Interviewer: The target is a bacterial acyltransferase, with this sequence: MSFAKGIDIRSPHLVEIGHHVSFGKNFTCEVDVRIGNHVLVSSNVSFIGKDHPFEDPSTTVYEAARLDNSFVEVGSDVLIGFGSIIVGSVRVGDGCIIGAGSVVVQDLPPYTVCAGVPAKPIRPRYRHSSEGELQPESPPERVD

The starting minibinder is: MNLSEDEIEFLRHALRFMRALRELAKEGSNFLQEQYDRLVEEVAERFPGLSSQEAVEAYLAAQ

Predicted structure:
Amino acid sequence: MSFAKGIDIRSPHLVEIGHHVSFGKNFTCEVDVRIGNHVLVSSNVSFIGKDHPFEDPSTTVYEAARLDNSFVEVGSDVLIGFGSIIVGSVRVGDGCIIGAGSVVVQDLPPYTVCAGVPAKPIRPRYRHSSEGELQPESPPERVD
Amino acid sequence: MNLSEDEIEFLRHALRFMRALRELAKEGSNFLQEQYDRLVEEVAERFPGLSSQEAVEAYLAAQ
């Protein structure tokens, strides 16, 4: 596990980080987090929770905030690009490449290049070159 | 340059993704080329002298 200067992990109840996970500068995390193996988190990435998740006027702001148990789960073999924000609760599938400046607000399927505000799948990470048909479930090389 | 074990591991991860992005960018995507360039730039800013994928490869091969 590698942390660059300026990393700030605030008040999560659970932090589980696997092997070969590296962080760039200024990583911040406000939520519970699980990260698999072989993950590069680039600089200026933030994992944040939702504020005031309800618009129901009968629910107090205090009660809504206390019910926010947001989490971010990141699989293995993932790149989280520079300046991305991940808004929990979400699961980033194995093998994802998240483009720089993305805002992730929904689960991302495995082995997929994703980007945007909000982040969406752009293409599978692996292709069959001769058939024109995409194979998003093609397994990667073993990640050790 | 004498890097810590953690810094060497960061470079190994960065190289892994540089290679992946470079392969993906061969399809002509300006977006994917930009992602590659940004990762190369991030490494170069943090590690003076490691300003290209090839420099990172050479450094790691000597370790």
């Amino acid at each position: 596990m590698s942390f660059a200067k300026g990393i700030d992990i605030r008040s999560p109840h659970l932090v589980e980080i696997g092997h070969h996970v590296s962080f760039g500068k200024n990583f911040t995390c406000e939520v519970d987090v699980r990260i698999g193996n072989h993950v590069l988190v680039s600089s200026n990435v933030s994992f944040i929770g939702k504020d005031h998740p309800f618009e129901d006027p009968s629910t107090t702001v205090y009660e809504a905030a206390r019910l926010d148990n947001s989490f971010v789960e990141v699989g293995s073999d993932v790149l989280i690009g520079f300046g991305s924000i991940i808004v929990g609760s979400v699961r980033v599938g194995d093998g994802c490449i998240i483009g720089a400046g993305s805002v992730v607000v929904q689960d991302l399927p495995p082995y997929t290049v994703c980007a945007g505000v909000p982040a969406k799948p752009i293409r599978p990470r692996y292709r069959h070159s001769s058939e024109g048909e995409l194979q998003p479930e093609s397994p990667p090389e073993r990640v050790d | 340059m004498n890097l810590s074990e953690d810094e060497i591991e960061f470079l190994r991860h960065a190289l892994r993704f540089m290679r992946a992005l470079r392969e993906l960018a061969k399809e002509g995507s300006n977006f994917l080329q930009e992602q590659y360039d940004r990762l190369v730039e991030e490494v170069a800013e943090r590690f003076p002298g490691l300003s290209s994928q090839e420099a990172v490869e050479a450094y790691l091969a000597a370790q």

Designer: Nothing here is measured; all structures and effects on binding are computed predictions.

Interviewer: What happens with tyrosine in place of Glu9, on the binder's first helix?

Designer: It is predicted to weaken binding greatly. Glu9 lies against the target's His20 and hydrogen bonds to it, an arrangement a bulky, neutral ring may not reproduce. The candidate cannot be placed reliably on the target, so the starting design remains the baseline.

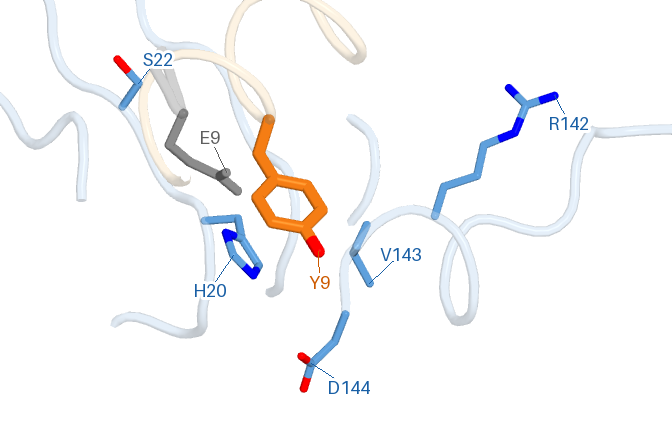
Tyrosine in place of Glu9 is shown near the target's His20 and Ser22, with the old side chain gray, the new one orange and target residues blue. Here and below, any dashes link polar atoms that lie close in one sampled model; only those that persist from model to model count as bonds in the text.

Interviewer: And aspartate in place of Glu42, on the second helix?

Designer: That change is predicted to weaken binding. Glu42 rests on the target's loop residue Ser42 and hydrogen bonds to Ser42, Ser43 and the Ser43 backbone. Aspartate keeps the bonds to Ser43 but loses Ser42, probably because it is one carbon shorter.

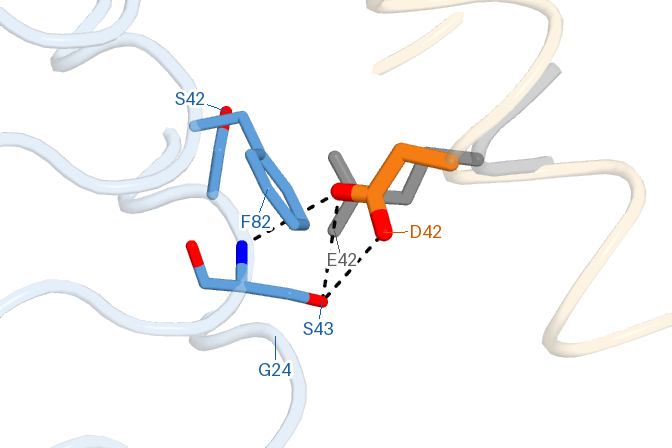
Aspartate in place of Glu42, with the target's Ser42, Ser43 and Phe82.

Interviewer: How does histidine in place of Leu21, on the first helix, fare?

Designer: Binding is predicted to weaken sharply. Leu21 only grazes the target's Leu79 and Ile97, but both are hydrophobic and may be poor neighbours for a polar ring. No dependable bound structure emerges to confirm that.

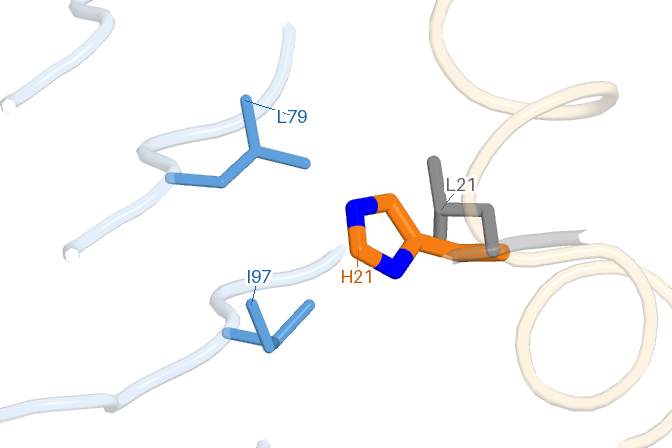
Histidine in place of Leu21, beside the target's Leu79 and Ile97.

Interviewer: What about arginine in place of Leu24, a turn further along?

Designer: This is predicted to weaken binding severely, leaving the binder's position uncertain. Leu24 leans on the target's Arg123, and the target's Arg125 and Arg127 are nearby. Another positive charge would plausibly be repelled there.

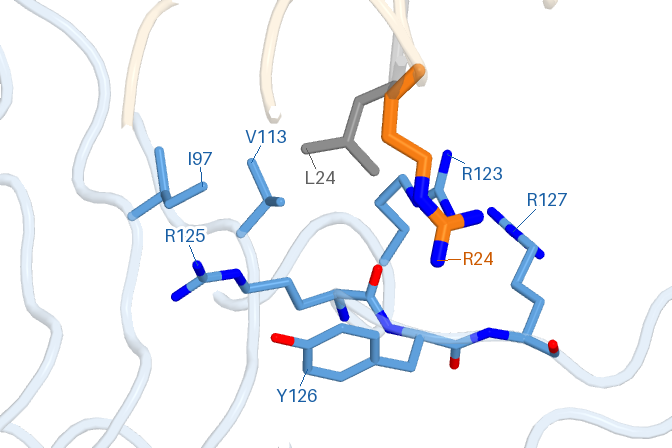
Arginine in place of Leu24, laid onto the earlier design's pose, with the target's Arg123, Arg125 and Arg127.

Interviewer: What does threonine in place of Phe17 do, midway along that helix?

Designer: It is predicted to weaken binding by a wide margin. Phe17 spreads across the target's Leu40, Asp77, Val78, Leu79 and Ile97, a largely hydrophobic patch. A small, polar threonine probably cannot cover that surface, and it also suits helices less well. Its own contacts cannot be assigned with confidence.

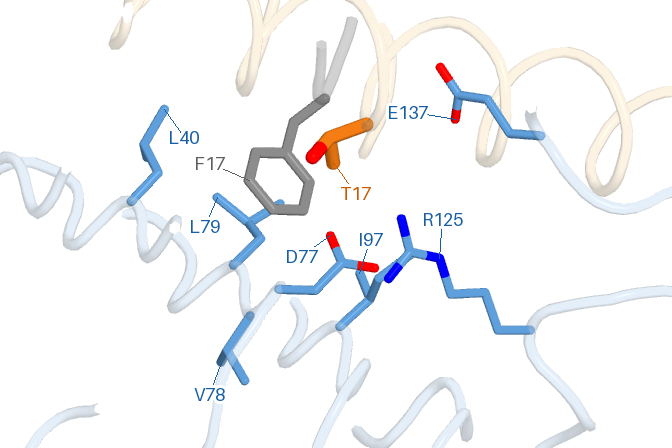
Threonine in place of Phe17, with the target's Leu40, Asp77, Val78, Leu79 and Ile97.

Interviewer: And leucine in place of Phe17?

Designer: Again binding is predicted to weaken greatly, with no trustworthy placement. Leucine is hydrophobic and comfortable in a helix, so those properties alone seem insufficient. Together, the two candidates suggest that this patch needs the size and flat face of the ring.

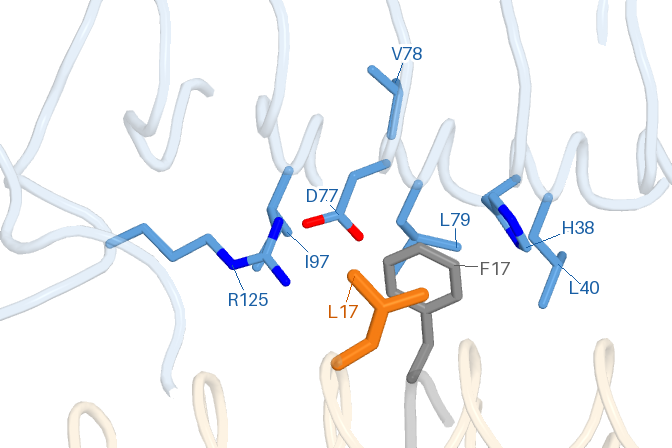
Leucine in place of Phe17, with the target's Leu40, Val78, Leu79 and Ile97.

Interviewer: How about methionine in place of Leu21?

Designer: The change is predicted to weaken binding. Methionine settles against the target's Leu79 and Ile97, which leucine only brushes, so the contacts do not explain the result. One possibility is the cost of holding a more flexible side chain still.

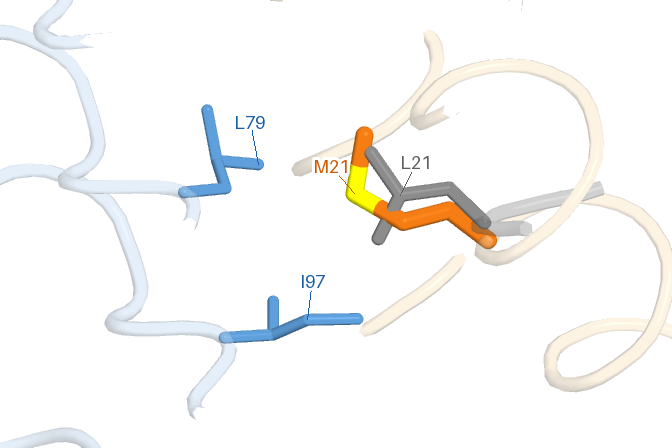
Methionine in place of Leu21, next to the target's Leu79 and Ile97.

Interviewer: Back on the second helix, what comes of lysine in place of Glu42?

Designer: It is predicted to weaken binding drastically, and the complex becomes too uncertain to read. Glutamate can accept hydrogen bonds from the target's Ser42 and Ser43, including the Ser43 backbone. Lysine reverses the charge and offers a donor instead, which probably leaves that loop without a suitable partner.

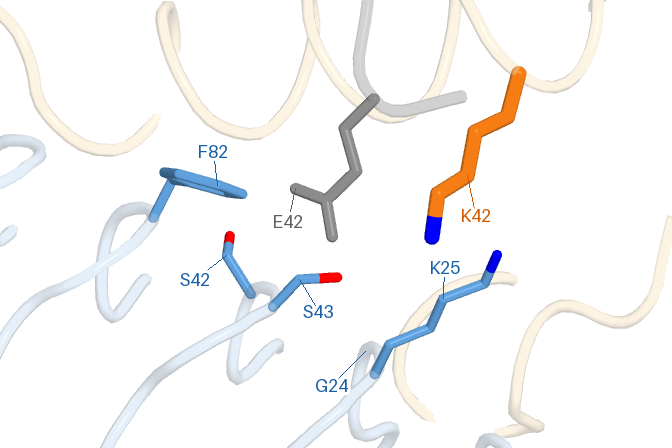
Lysine in place of Glu42, laid onto the earlier design's pose, with the target's Lys25, Ser42 and Ser43.

Interviewer: And histidine in place of Gln35, on the same helix?

Designer: Binding is predicted to weaken a great deal. Gln35 lies over the target's Gly99 and Ala100 and hydrogen bonds to the Ala100 backbone. A stiffer ring may lack the reach or angle for that bond, though this candidate gives no reliable geometry to check.

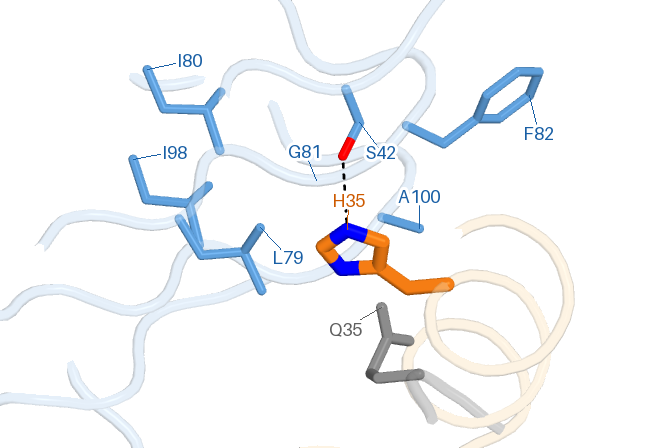
Histidine in place of Gln35, with the target's Leu79, Phe82 and Ala100.

Interviewer: What about methionine in place of Arg46, further along the second helix?

Designer: That is predicted to strengthen binding greatly, and the candidate becomes the baseline. Arg46 only skims the target's Phe23 and Gly24, whereas methionine sits against its Phe3 and Lys25. Elsewhere, the binder's Glu7 and Phe10 gain contact with the target's Phe3, and Phe10 also reaches its Gly24, while the binder's Phe17 loses the target's Ile97. Removing a positive charge near Lys25 may help, as may offering Phe3 a nonpolar partner.

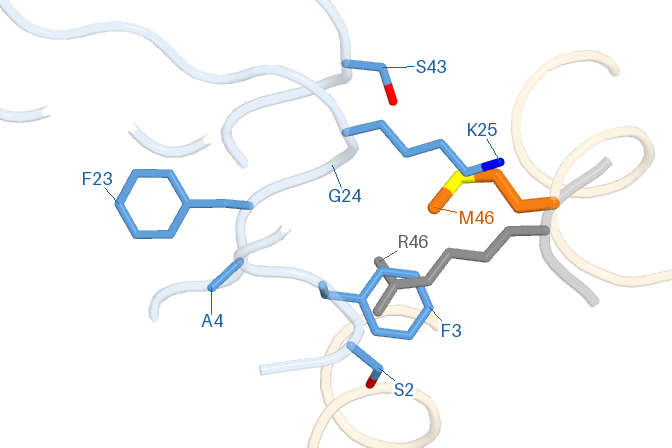
Methionine in place of Arg46, with the target's Phe3, Phe23, Gly24 and Lys25.

Interviewer: With Met46 carried forward, what does valine in place of Glu7 do, early in the first helix?

Designer: It is predicted to weaken binding sharply. Glu7 touches the target's Phe3 in the baseline, but with valine the binder has no convincing bound position. That contact hardly explains so large an effect. Valine's branching close to the backbone may unsettle the start of the helix.

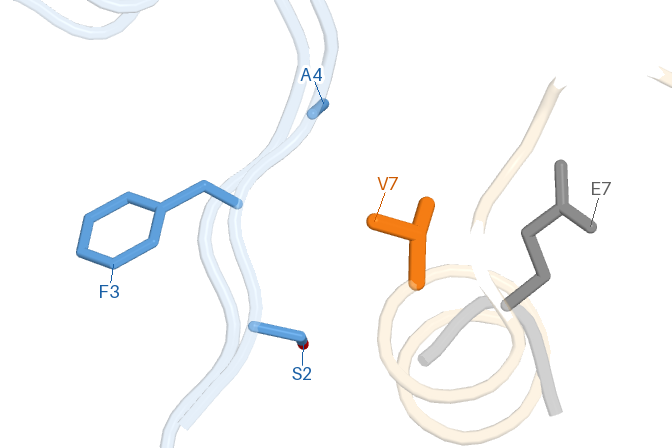
Valine in place of Glu7, near the target's Ser2, Phe3 and Ala4.

Interviewer: And isoleucine in place of Ala20, also on the first helix?

Designer: This change is predicted to strengthen binding, so it joins Met46 in the baseline. Alanine scarcely reaches the target's Arg125, while isoleucine rests against it, plausibly along the nonpolar part of the side chain. The binder's Leu21 gains contact with the target's Leu79, and its Phe31 with the target's Val113. In exchange, the binder's Glu7 and Phe10 leave the target's Phe3, and its His13 leaves the target's Leu40.

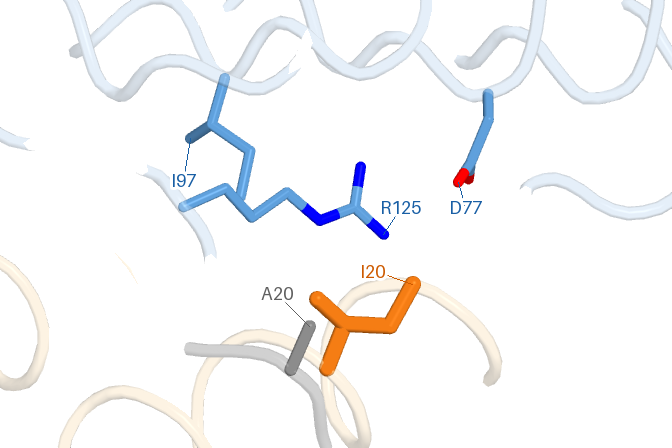
Isoleucine in place of Ala20, with the target's Asp77, Ile97 and Arg125.

Interviewer: On that baseline, how does phenylalanine in place of Leu21 fare?

Designer: It is predicted to leave binding about the same, so leucine stays. Both side chains contact the target's Leu79 and Ile97, suggesting room for a ring but no reward for it. Further off, the binder's Glu9 and His13 gain hydrogen bonds to the target's His20, while His13 gives up the target's Val21 and Ser22.

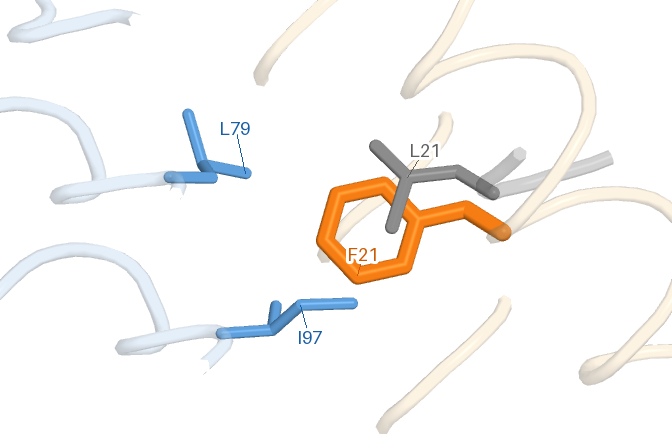
Phenylalanine in place of Leu21, beside the target's Leu79 and Ile97.

Interviewer: And serine in place of Leu21?

Designer: Serine is predicted to weaken binding severely, with no credible arrangement on the target. It is probably too small and polar to cover the target's Leu79 and Ile97 as leucine does. Across the changes here, the polar side chains fare much worse than the hydrophobic ones.

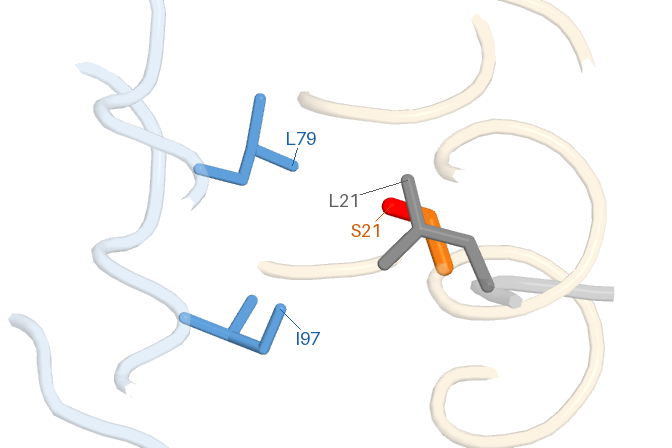
Serine in place of Leu21, with the target's Leu79 and Ile97.

Interviewer: What happens with phenylalanine in place of Ala14, on the first helix?

Designer: Binding is predicted to weaken greatly. The ring does engage the target's Leu40, which alanine only brushes, but the binder shifts. Its Phe10 loses the target's Phe23 and Leu40, its Phe17 trades the target's Asp77 for Ile97, and its Arg38 meets the target's Phe82. The likely reading is that a large side chain between Phe10 and Phe17 crowds its neighbours out of position.

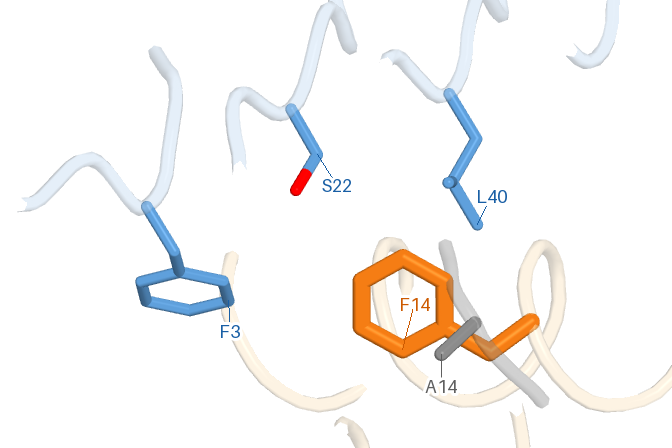
Phenylalanine in place of Ala14, with the target's Phe3, Ser22 and Leu40.

Interviewer: What about glutamine in place of Glu42?

Designer: It is predicted to weaken binding by a large amount. Glutamine keeps the hydrogen bonds to the target's Ser42 and Ser43, including the backbone bond, and loses only close packing with Ser43 and Phe82. That seems too little to account for the effect. A charged carboxylate generally accepts stronger hydrogen bonds than an amide, which would fit aspartate's milder predicted loss on the earlier baseline.

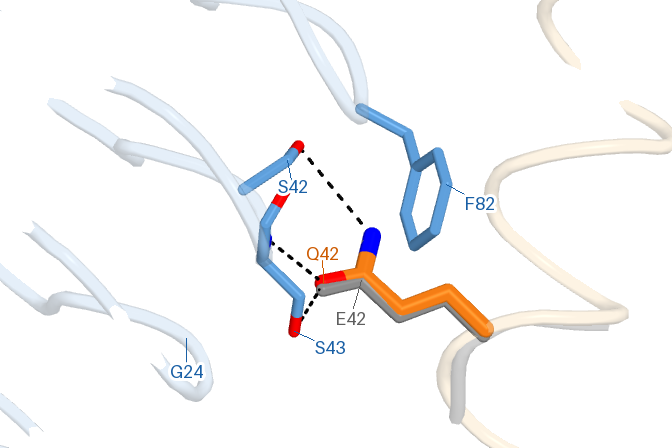
Glutamine in place of Glu42, with the target's Ser42, Ser43 and Phe82.

Interviewer: And phenylalanine in place of His13, on the first helix?

Designer: That candidate is predicted to weaken binding sharply. His13 lies along the target's His20, Val21 and Ser22 and hydrogen bonds to Ser22. Phenylalanine cannot make that bond and instead meets the target's His38, Val39 and Asp77, with the whole binder displaced. Fresh contacts form with the target's Ile97 and Val113, but the binder's Phe10 loses the target's Phe23 and Gly24, and its Phe17 loses Asp77. Histidine's polar ring may help keep the helix aligned.

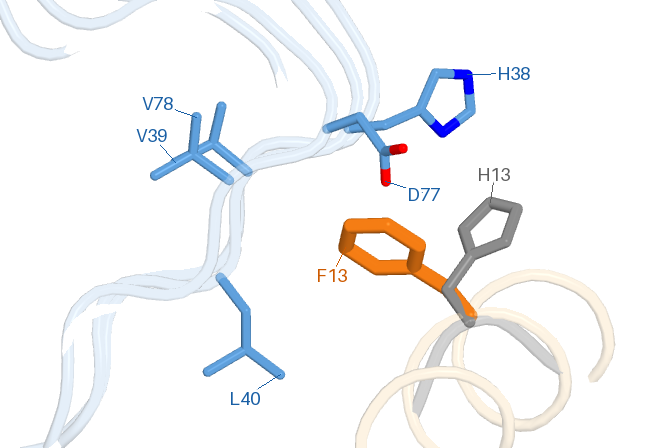
Phenylalanine in place of His13, with the old binder laid onto the new pose, near the target's His38, Val39 and Asp77.

Interviewer: What does alanine in place of Phe10 do, a turn earlier?

Designer: It is predicted to weaken binding greatly. Phe10 covers the target's Ser22, Phe23, Gly24 and Leu40, while alanine retains just a glancing contact with Ser22. The binder's Glu9 gains a hydrogen bond to the target's His20, apparently too little to replace the buried ring.

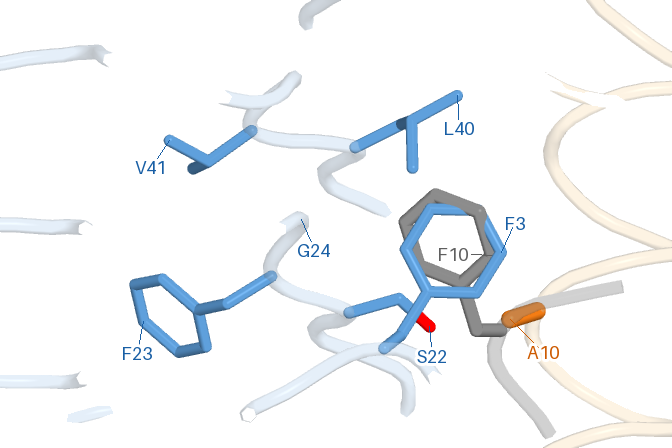
Alanine in place of Phe10, with the target's Ser22, Phe23, Gly24 and Leu40.

Interviewer: Which design comes out best overall?

Designer: The one with methionine in place of Arg46 and isoleucine in place of Ala20. Together these changes are predicted to strengthen binding greatly over the start, and the interface is modelled with confidence.

Its sequence is: MNLSEDEIEFLRHALRFMRILRELAKEGSNFLQEQYDRLVEEVAEMFPGLSSQEAVEAYLAAQ

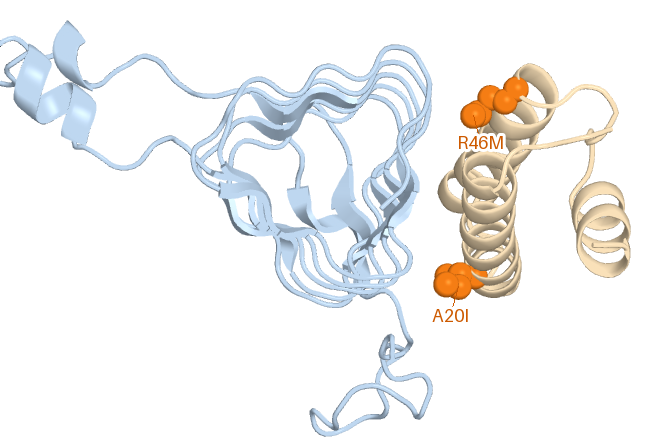
The whole final complex, with the target pale blue, the binder pale orange and the binder's changed side chains, Ile20 and Met46, as orange spheres.

Interviewer: So what does this target want from a binder?

Designer: On the first helix, the predictions favor aromatic rings at binder positions 10 and 17, covering the target's surface around Phe23, Leu40 and Leu79. Between them, they favor histidine at 13, bonded to the target's Ser22, and a small residue at 14. Isoleucine suits position 20, against the target's Arg125, and either leucine or phenylalanine suits 21, against its Leu79 and Ile97.

On the second helix, they favor glutamine at 35 for the target's Ala100 backbone, glutamate's charge and reach at 42 for its Ser42 and Ser43, and methionine at 46 beside its Lys25. The modelled interface also has salt bridges from the binder's Arg16 to the target's Asp77 and Glu141, and from its Glu27 to the target's Arg123 and Arg127, while its Phe31 covers the target's Val113, Ala115 and Ile122. No candidate tests those positions.

The predictions argue against positive charge at binder positions 24, 42 and 46, polar side chains at 21, smaller ones at 10 and 17, and phenylalanine at 13 or 14. They also prefer glutamate to valine at 7 and to tyrosine at 9. Added hydrophobic bulk appears to pay only where it fills available space without pushing the binder out of position.